The starting design was a 63-residue helical minibinder set against a loop-rich surface of cytidine deaminase from Planctomycetia. All structures and binding outcomes here were predicted by computation, and none was measured.

Target sequence: MSPLELIKLARATRKNAYAPYSNFFVGCALSDGNGQTATGCNIENAAFGSTICAEANALSSAVAAGLGKPKQIAIVSTTQATPCGNCRQLISELAPNAEIYLALPEGDEFNTYTINSLLPDAFNSLD

Starting binder: RTPEELFADKFAHASESQKRYFLSRYFAGGNSPEDFLERYGPELSKQMSREDLEALLYAVANQ

Predicted complex (target, then binder):
């Protein structure tokens, strides 16, 4: 699937994000390379430890639907935020070889990474 | 309960690292410490020192 087609799916699901406390909305779409996709968005909780990030939501949906290992992951937010520490662990286990696209809600530009090439979030992860 | 009441109760009882995690995402969403205080300050002042809350907000916003 083209990166821009997958990004469009991530943008669409981002509109469903439940983030009433922060208004930080993230969408995620993934493809297994066999014509199957799954999507997810962030689901905030007032108790922040119960928040489900968009990547975790999409990966959970893919496993539940029996998709093959994801080969492509698109993540859309206003800042091109990288996955948090929990989501990095999930991606490392479930989709270790995926191309990861960080994109904005609009436009045709995106950045491509692998889980190993993503810079650590030095001060934004829970220890 | 309103969203503000529910949030304030959970935030006031969250660990320091959980508070900082939420605030980093909140500011990444384009919000400011002033936005946080306007929305959540009234409820949080019932459970936290206003001075301690402001110190935390600006510390995270300046990271």
């Amino acid at each position: 699937m083209s990166p821009l087609e997958l990004i469009k799916l991530a943008r669409a699901t981002r509109k469903n994000a439940y983030a009433p406390y922060s208004n930080f909305f993230v969408g995620c779409a993934l493809s297994d390379g066999n014509g199957q996709t799954a999507t997810g968005c962030n689901i905030e909780n007032a108790a922040f430890g119960s928040t489900i990030c968009a990547e975790a939501n999409a990966l959970s949906s893919a496993v539940a639907a029996g998709l093959g290992k994801p080969k492509q992951i698109a993540i859309v937010s206003t800042t091109q935020a990288t996955p948090c520490g929990n989501c990095r662990q999930l991606i490392s286990e479930l989709a270790p070889n995926a191309e990861i696209y960080l994109a904005l809600p609009e436009g045709d530009e995106f950045n491509t990474y692998t889980i190993n090439s993503l810079l650590p979030d030095a001060f934004n992860s829970l220890d | 309960r309103t969203p503000e009441e529910l949030f304030a109760d959970k935030f006031a009882h969250a660990s320091e690292s959980q508070k900082r995690y939420f605030l980093s995402r909140y500011f990444a969403g384009g919000n400011s410490p002033e936005d946080f205080l306007e929305r959540y300050g009234p409820e949080l002042s019932k459970q936290m020192s206003r001075e301690d809350l402001e110190a935390l907000l600006y510390a995270v916003a300046n990271q």

On the binder's first helix, L6, F7, K10 and F11 covered target Y21 and the stretch from A46 to F48. On its second, F22 and Y26 met target Y21 and S22, R25 and A28 lay against target F24, and the binder's own Y21 reached target L126. Binder N31, in a loop, and R39 and Y40, on the third helix, hydrogen-bonded to the target backbone at S22, P20 and Y21, respectively.

The first candidate carried G29A, in the second helix, and its predicted consequence for complex formation was a large gain. Glycine had only grazed target N23 and F24, whereas alanine rested against F24. Binder Y21 also picked up target C84, while binder Y26 left target Y21. The methyl group probably filled a small gap and steadied the helix. This candidate became the incumbent, the base for further mutations.

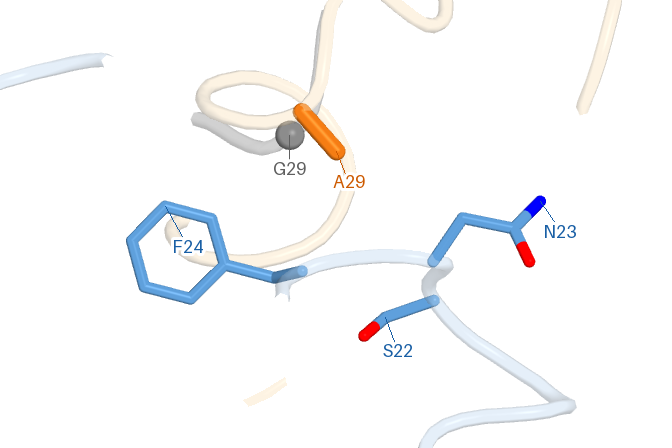
G29A beside target S22, N23 and F24, with the old side chain in gray, the new in orange and target residues in blue. Each close-up shows one of several predicted models, with close polar atoms joined by dashes; the text goes by what most predictions agree on, which may be fewer bonds.

K10M, Y26H and R39Y together were predicted to strongly disfavor binding, and were dropped. In the incumbent, K10 lay along target A46 and A47, Y26 touched target S22, and R39 bonded to the backbone of target P20. The candidate could not be placed reliably, so no single mutation could be blamed.

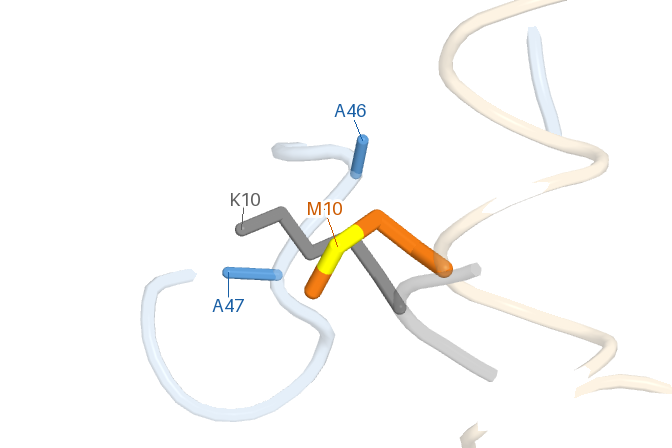
K10M with target A46 and A47.

The computed outcome of L6E for engagement of the target was a large loss. Leucine had sat against target A46, which glutamate only brushed. A charged group was probably a poor partner for that small nonpolar side chain, and L6 stayed.

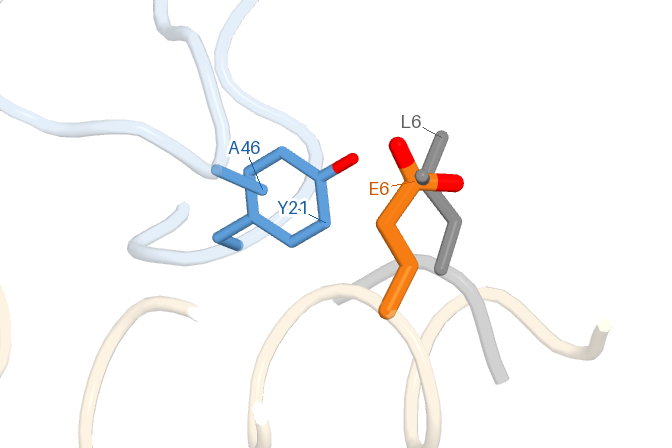
L6E near target Y21 and A46.

Predicted binding after F7K, F22Q and A28L was much weaker, with no dependable pose. F7 had contacted target Y21, F22 had spanned target Y21, S22 and F48, and A28 had met target F24. Trading aromatic rings for polar side chains plausibly removed nonpolar packing, although A28L may have contributed.

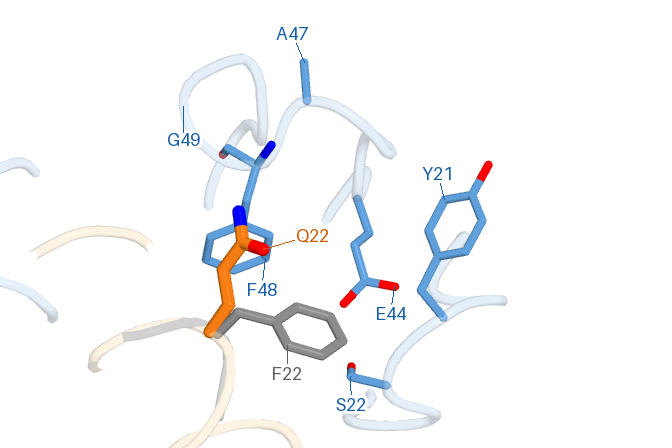
F22Q, overlaid on the earlier pose, among target Y21, S22, E44 and F48.

Under R25G, modelled binding was far worse. Arginine had lain against target F24, and with glycine the binder found no settled position. The long side chain likely supplied useful surface against the ring, and glycine may also have loosened the second helix.

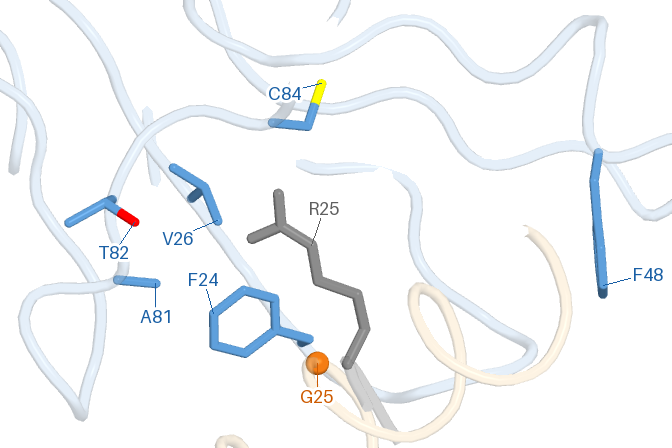
R25G with target F24, F48, A81 and C84.

For the candidate with L6I, Y26E and Y40Q, the expected strength of binding shrank sharply. The original residues had met target A46, S22 and the backbone of Y21, respectively. No trustworthy complex emerged to show which mattered most, and the incumbent stood.

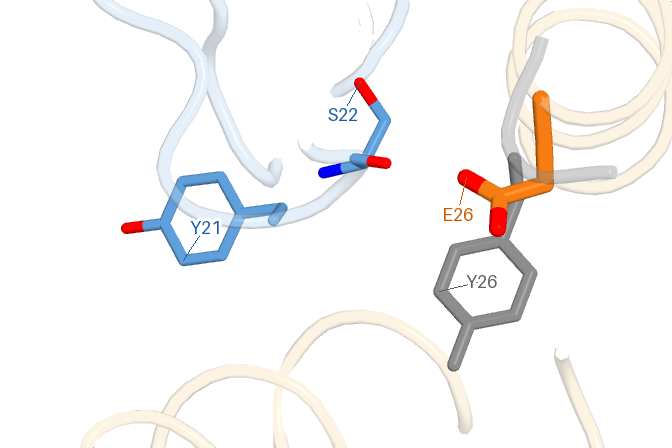
Y26E next to target Y21 and S22.

P3D, F22I and A29E brought a large predicted loss in complex formation. P3, in the first helix, had only skimmed target Y21, but F22 and A29 had sat against the target's aromatic rings. The new pose was uncertain; losing the F22 ring and putting a charge beside target F24 were both possible causes.

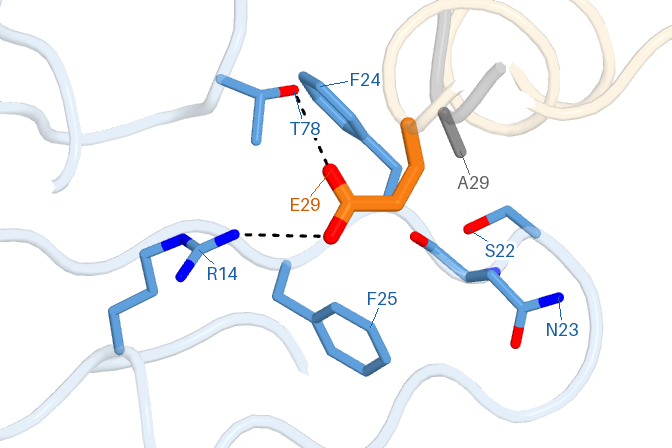
A29E among target S22, N23, F24, F25 and T78.

P3Q, E4R and A29S heavily disfavored binding in the prediction, leaving the binder without a clear placement. P3 had been marginal to the interface and E4 had no lasting target contact. That cast suspicion on the polar serine beside target F24, but its effect was not isolated.

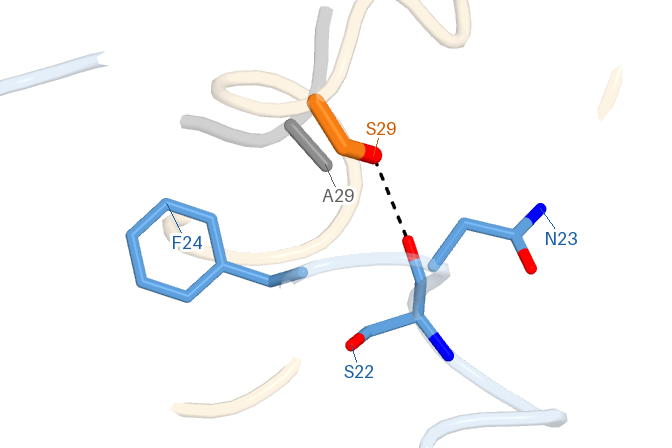
A29S beside target S22, N23 and F24.

The modelled outcome of K10Y, N31L and Y40E was a large loss. K10 had covered target A46 and A47, while N31 and Y40 had bonded to the target backbone. A leucine side chain cannot form such a bond, although without a reliable structure this remained only a possible explanation.

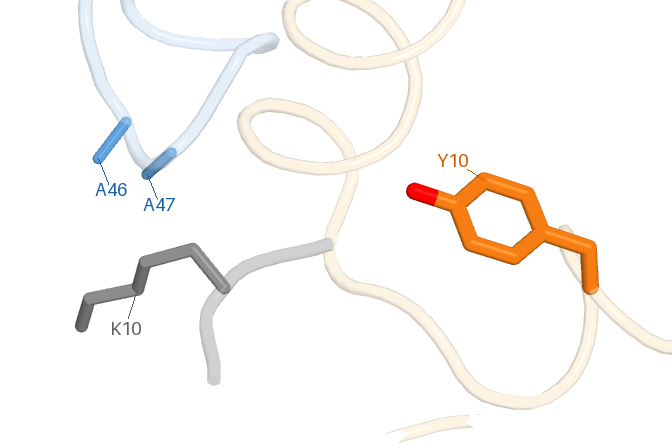
K10Y, overlaid on the earlier pose, with target A46 and A47.

Binding after K10Y, A28L and R39N was predicted to be much weaker. Y10 still covered target A46 and A47, and L28 kept target F24 while adding T79. Binder Y26 and A29 also gained target Y21 and N23, respectively. However, N39 lost the bond to target P20, Y40 lost its bond to target Y21, and L6 left target A46. The added packing apparently could not make up for these losses, and the candidate was set aside.

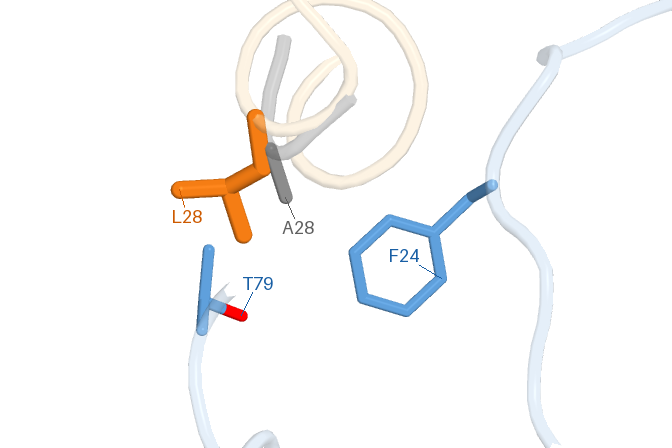
A28L with target F24 and T79.

Under A29W, computed binding was far worse. Alanine had fitted against target F24, but tryptophan yielded no convincing complex. The space that accepted a methyl group was probably too tight for an indole ring.

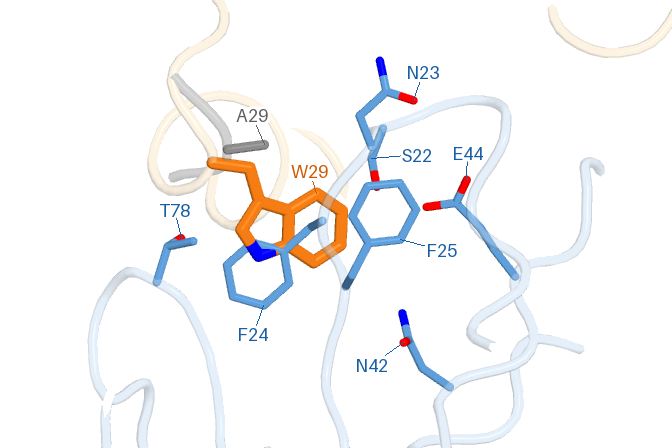
A29W, overlaid on the earlier pose, among target N23, F24, F25 and T78.

For the R39F candidate, predicted binding strength fell steeply and the pose became uncertain. Arginine had hydrogen-bonded to the backbone of target P20, and phenylalanine has no side-chain donor to do so. This suggested that the position needed polar reach more than bulk.

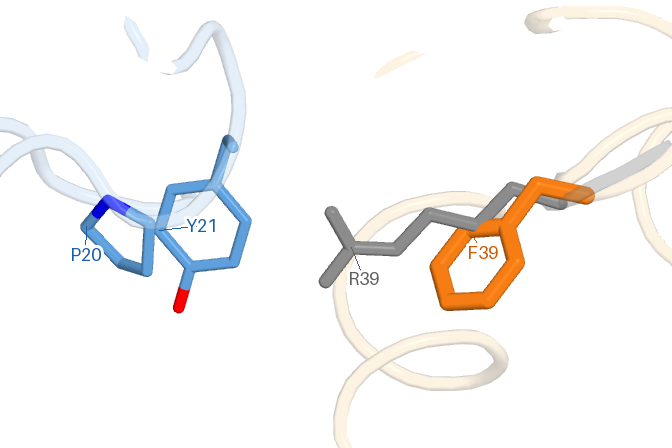
R39F near target P20 and Y21.

With Q18Y, N31T and R39W, the expected consequence for complex formation was a large loss. Q18, in the second helix, had lightly touched target F48 and G49, while N31 and R39 had held the target backbone. Disturbing those bonds was a plausible cause, but the new contacts could not be resolved.

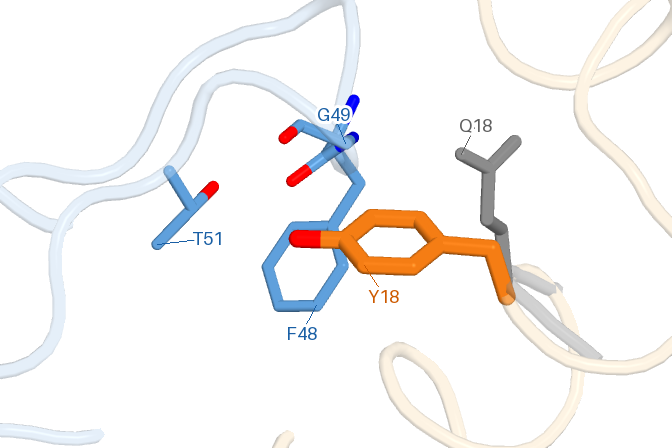
Q18Y, overlaid on the earlier pose, with target F48, G49 and T51.

L6V, R25F and A29L were computed to disfavor binding severely, and gave no well-defined complex. L6 had met target A46, and both R25 and A29 had bordered target F24. Phenylalanine and leucine may have crowded that ring, while the shorter valine may have fallen short of A46.

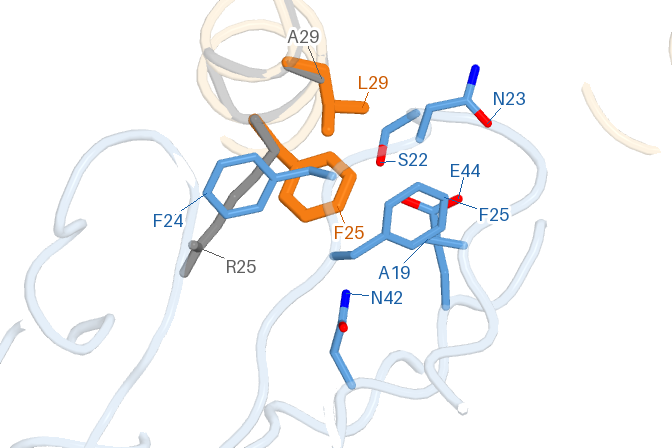
R25F and A29L, overlaid on the earlier pose, around target N23, F24, N42 and E44.

The predicted outcome of K10R, F22I and R25F was a large loss, with no credible placement. K10R preserved the charge beside target A46 and A47. The other mutations reshaped the surface facing target Y21, F24 and F48, making them likelier, though unproven, causes.

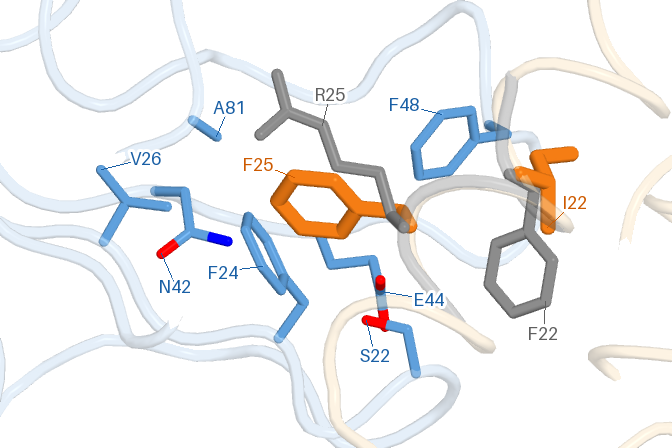
R25F and F22I, overlaid on the earlier pose, with target S22, F24, E44 and F48.

Modelled binding after Q18E, R25Y and A29S was weaker. Y25 kept target F24, added E44 and F48, and hydrogen-bonded to N42 and E44. S29 still met target F24, but E18 grazed only target G49, and binder F22 lost target S22. The richer contacts at position 25 did not explain the decline. The incumbent still carried G29A alone.

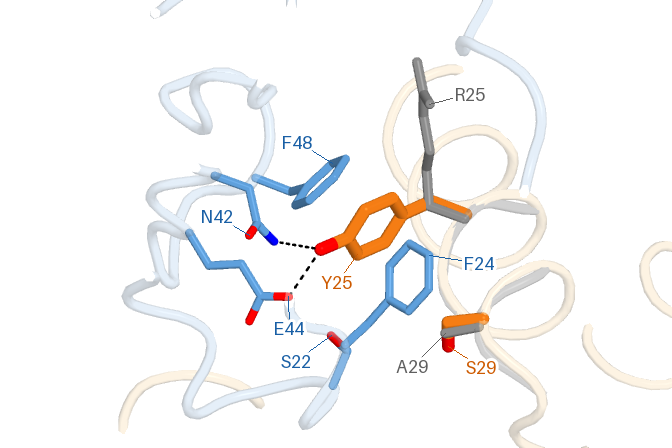
R25Y and A29S, with the earlier binder overlaid on the new pose, among target S22, F24, N42, E44 and F48.

Under P3R, K10N and S24N, predicted binding was better. Where proline had skimmed target Y21, R3 lay against both P20 and Y21. N10 retained the contacts with target A46 and A47. In the second helix, N24 reached target F123, whereas serine had made no lasting contact. Longer side chains at positions 3 and 24 may have widened the interface, but no mutation was tested alone. All three were carried into the new incumbent.

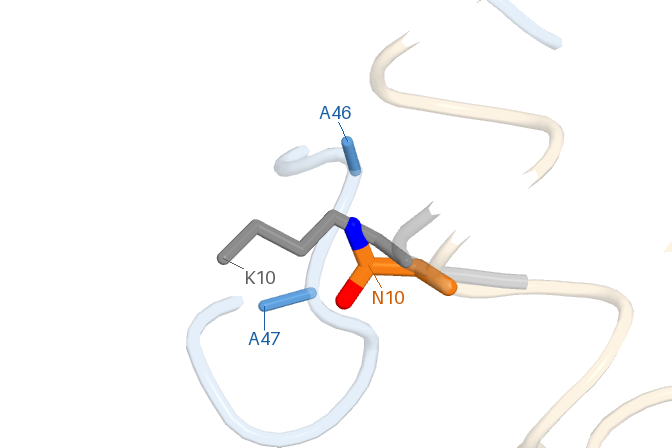
K10N with target A46 and A47.

For the A29E candidate, the computed strength of binding shrank greatly. Glutamate kept alanine's contacts with target N23 and F24 and added a hydrogen bond to T78, but binder N31 lost its bond to the backbone of target S22. That loss, or the cost of partly burying a charge, probably outweighed the new bond. A29 was kept.

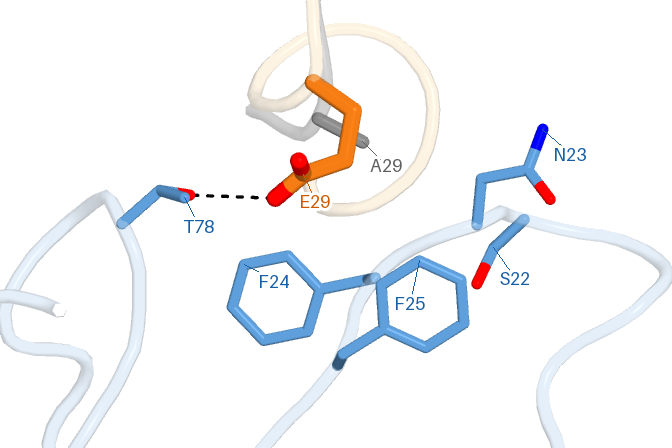
A29E beside target S22, N23, F24, F25 and T78.

R3Q, Y26L and N31F led to a large predicted loss in complex formation, and were not kept. R3 had covered target P20 and Y21, Y26 had touched target S22, and N31 had bonded to that serine's backbone. The candidate had no reliable pose, perhaps because every mutation disturbed the hold on the same target loop.

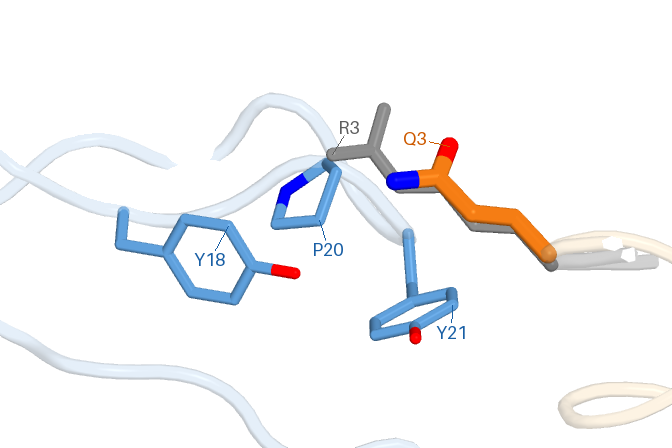
R3Q near target Y18, P20 and Y21.

The best design overall carried P3R, K10N, S24N and G29A. It was predicted to bind far better than the start, with a confidently modelled interface.

Final binder: RTREELFADNFAHASESQKRYFLNRYFAAGNSPEDFLERYGPELSKQMSREDLEALLYAVANQ

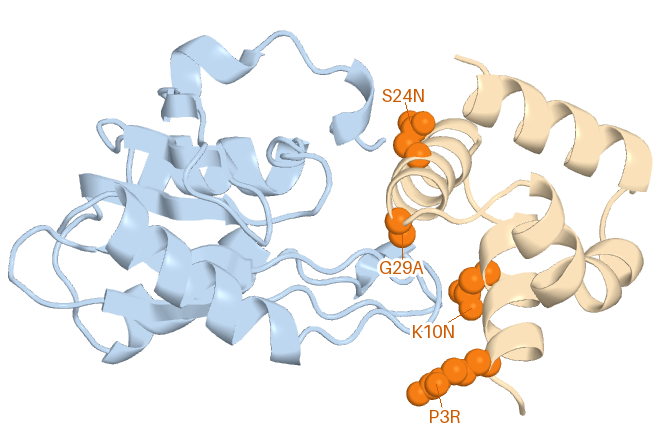
The whole final complex, with the target in pale blue, the binder in pale orange and side chains that differ from the start as orange spheres.

The predictions favored a binder that covered the target's aromatic rings while hydrogen-bonding to its backbone from P20 to S22. In the best design, binder F7, F11 and F22 supplied aromatic surface around target Y21 and F48, while binder R25, A28 and A29 bordered target F24. Single mutations gave the clearest preferences: alanine at 29 over glycine, glutamate or tryptophan, nonpolar leucine at 6 over glutamate, long arginine at 25 over glycine, and hydrogen-bonding arginine at 39 over phenylalanine. Support for aromatic F7, F22 and Y26, for hydrogen-bonding N31 and Y40, and for R3, N10 and N24 came only from combined mutations.

The predictions argued against bulk or negative charge at binder position 29, an acid facing target A46, and removal of the aromatic packing or backbone bonds. Extra contacts did not improve modelled binding in candidates that also gave up one of those bonds.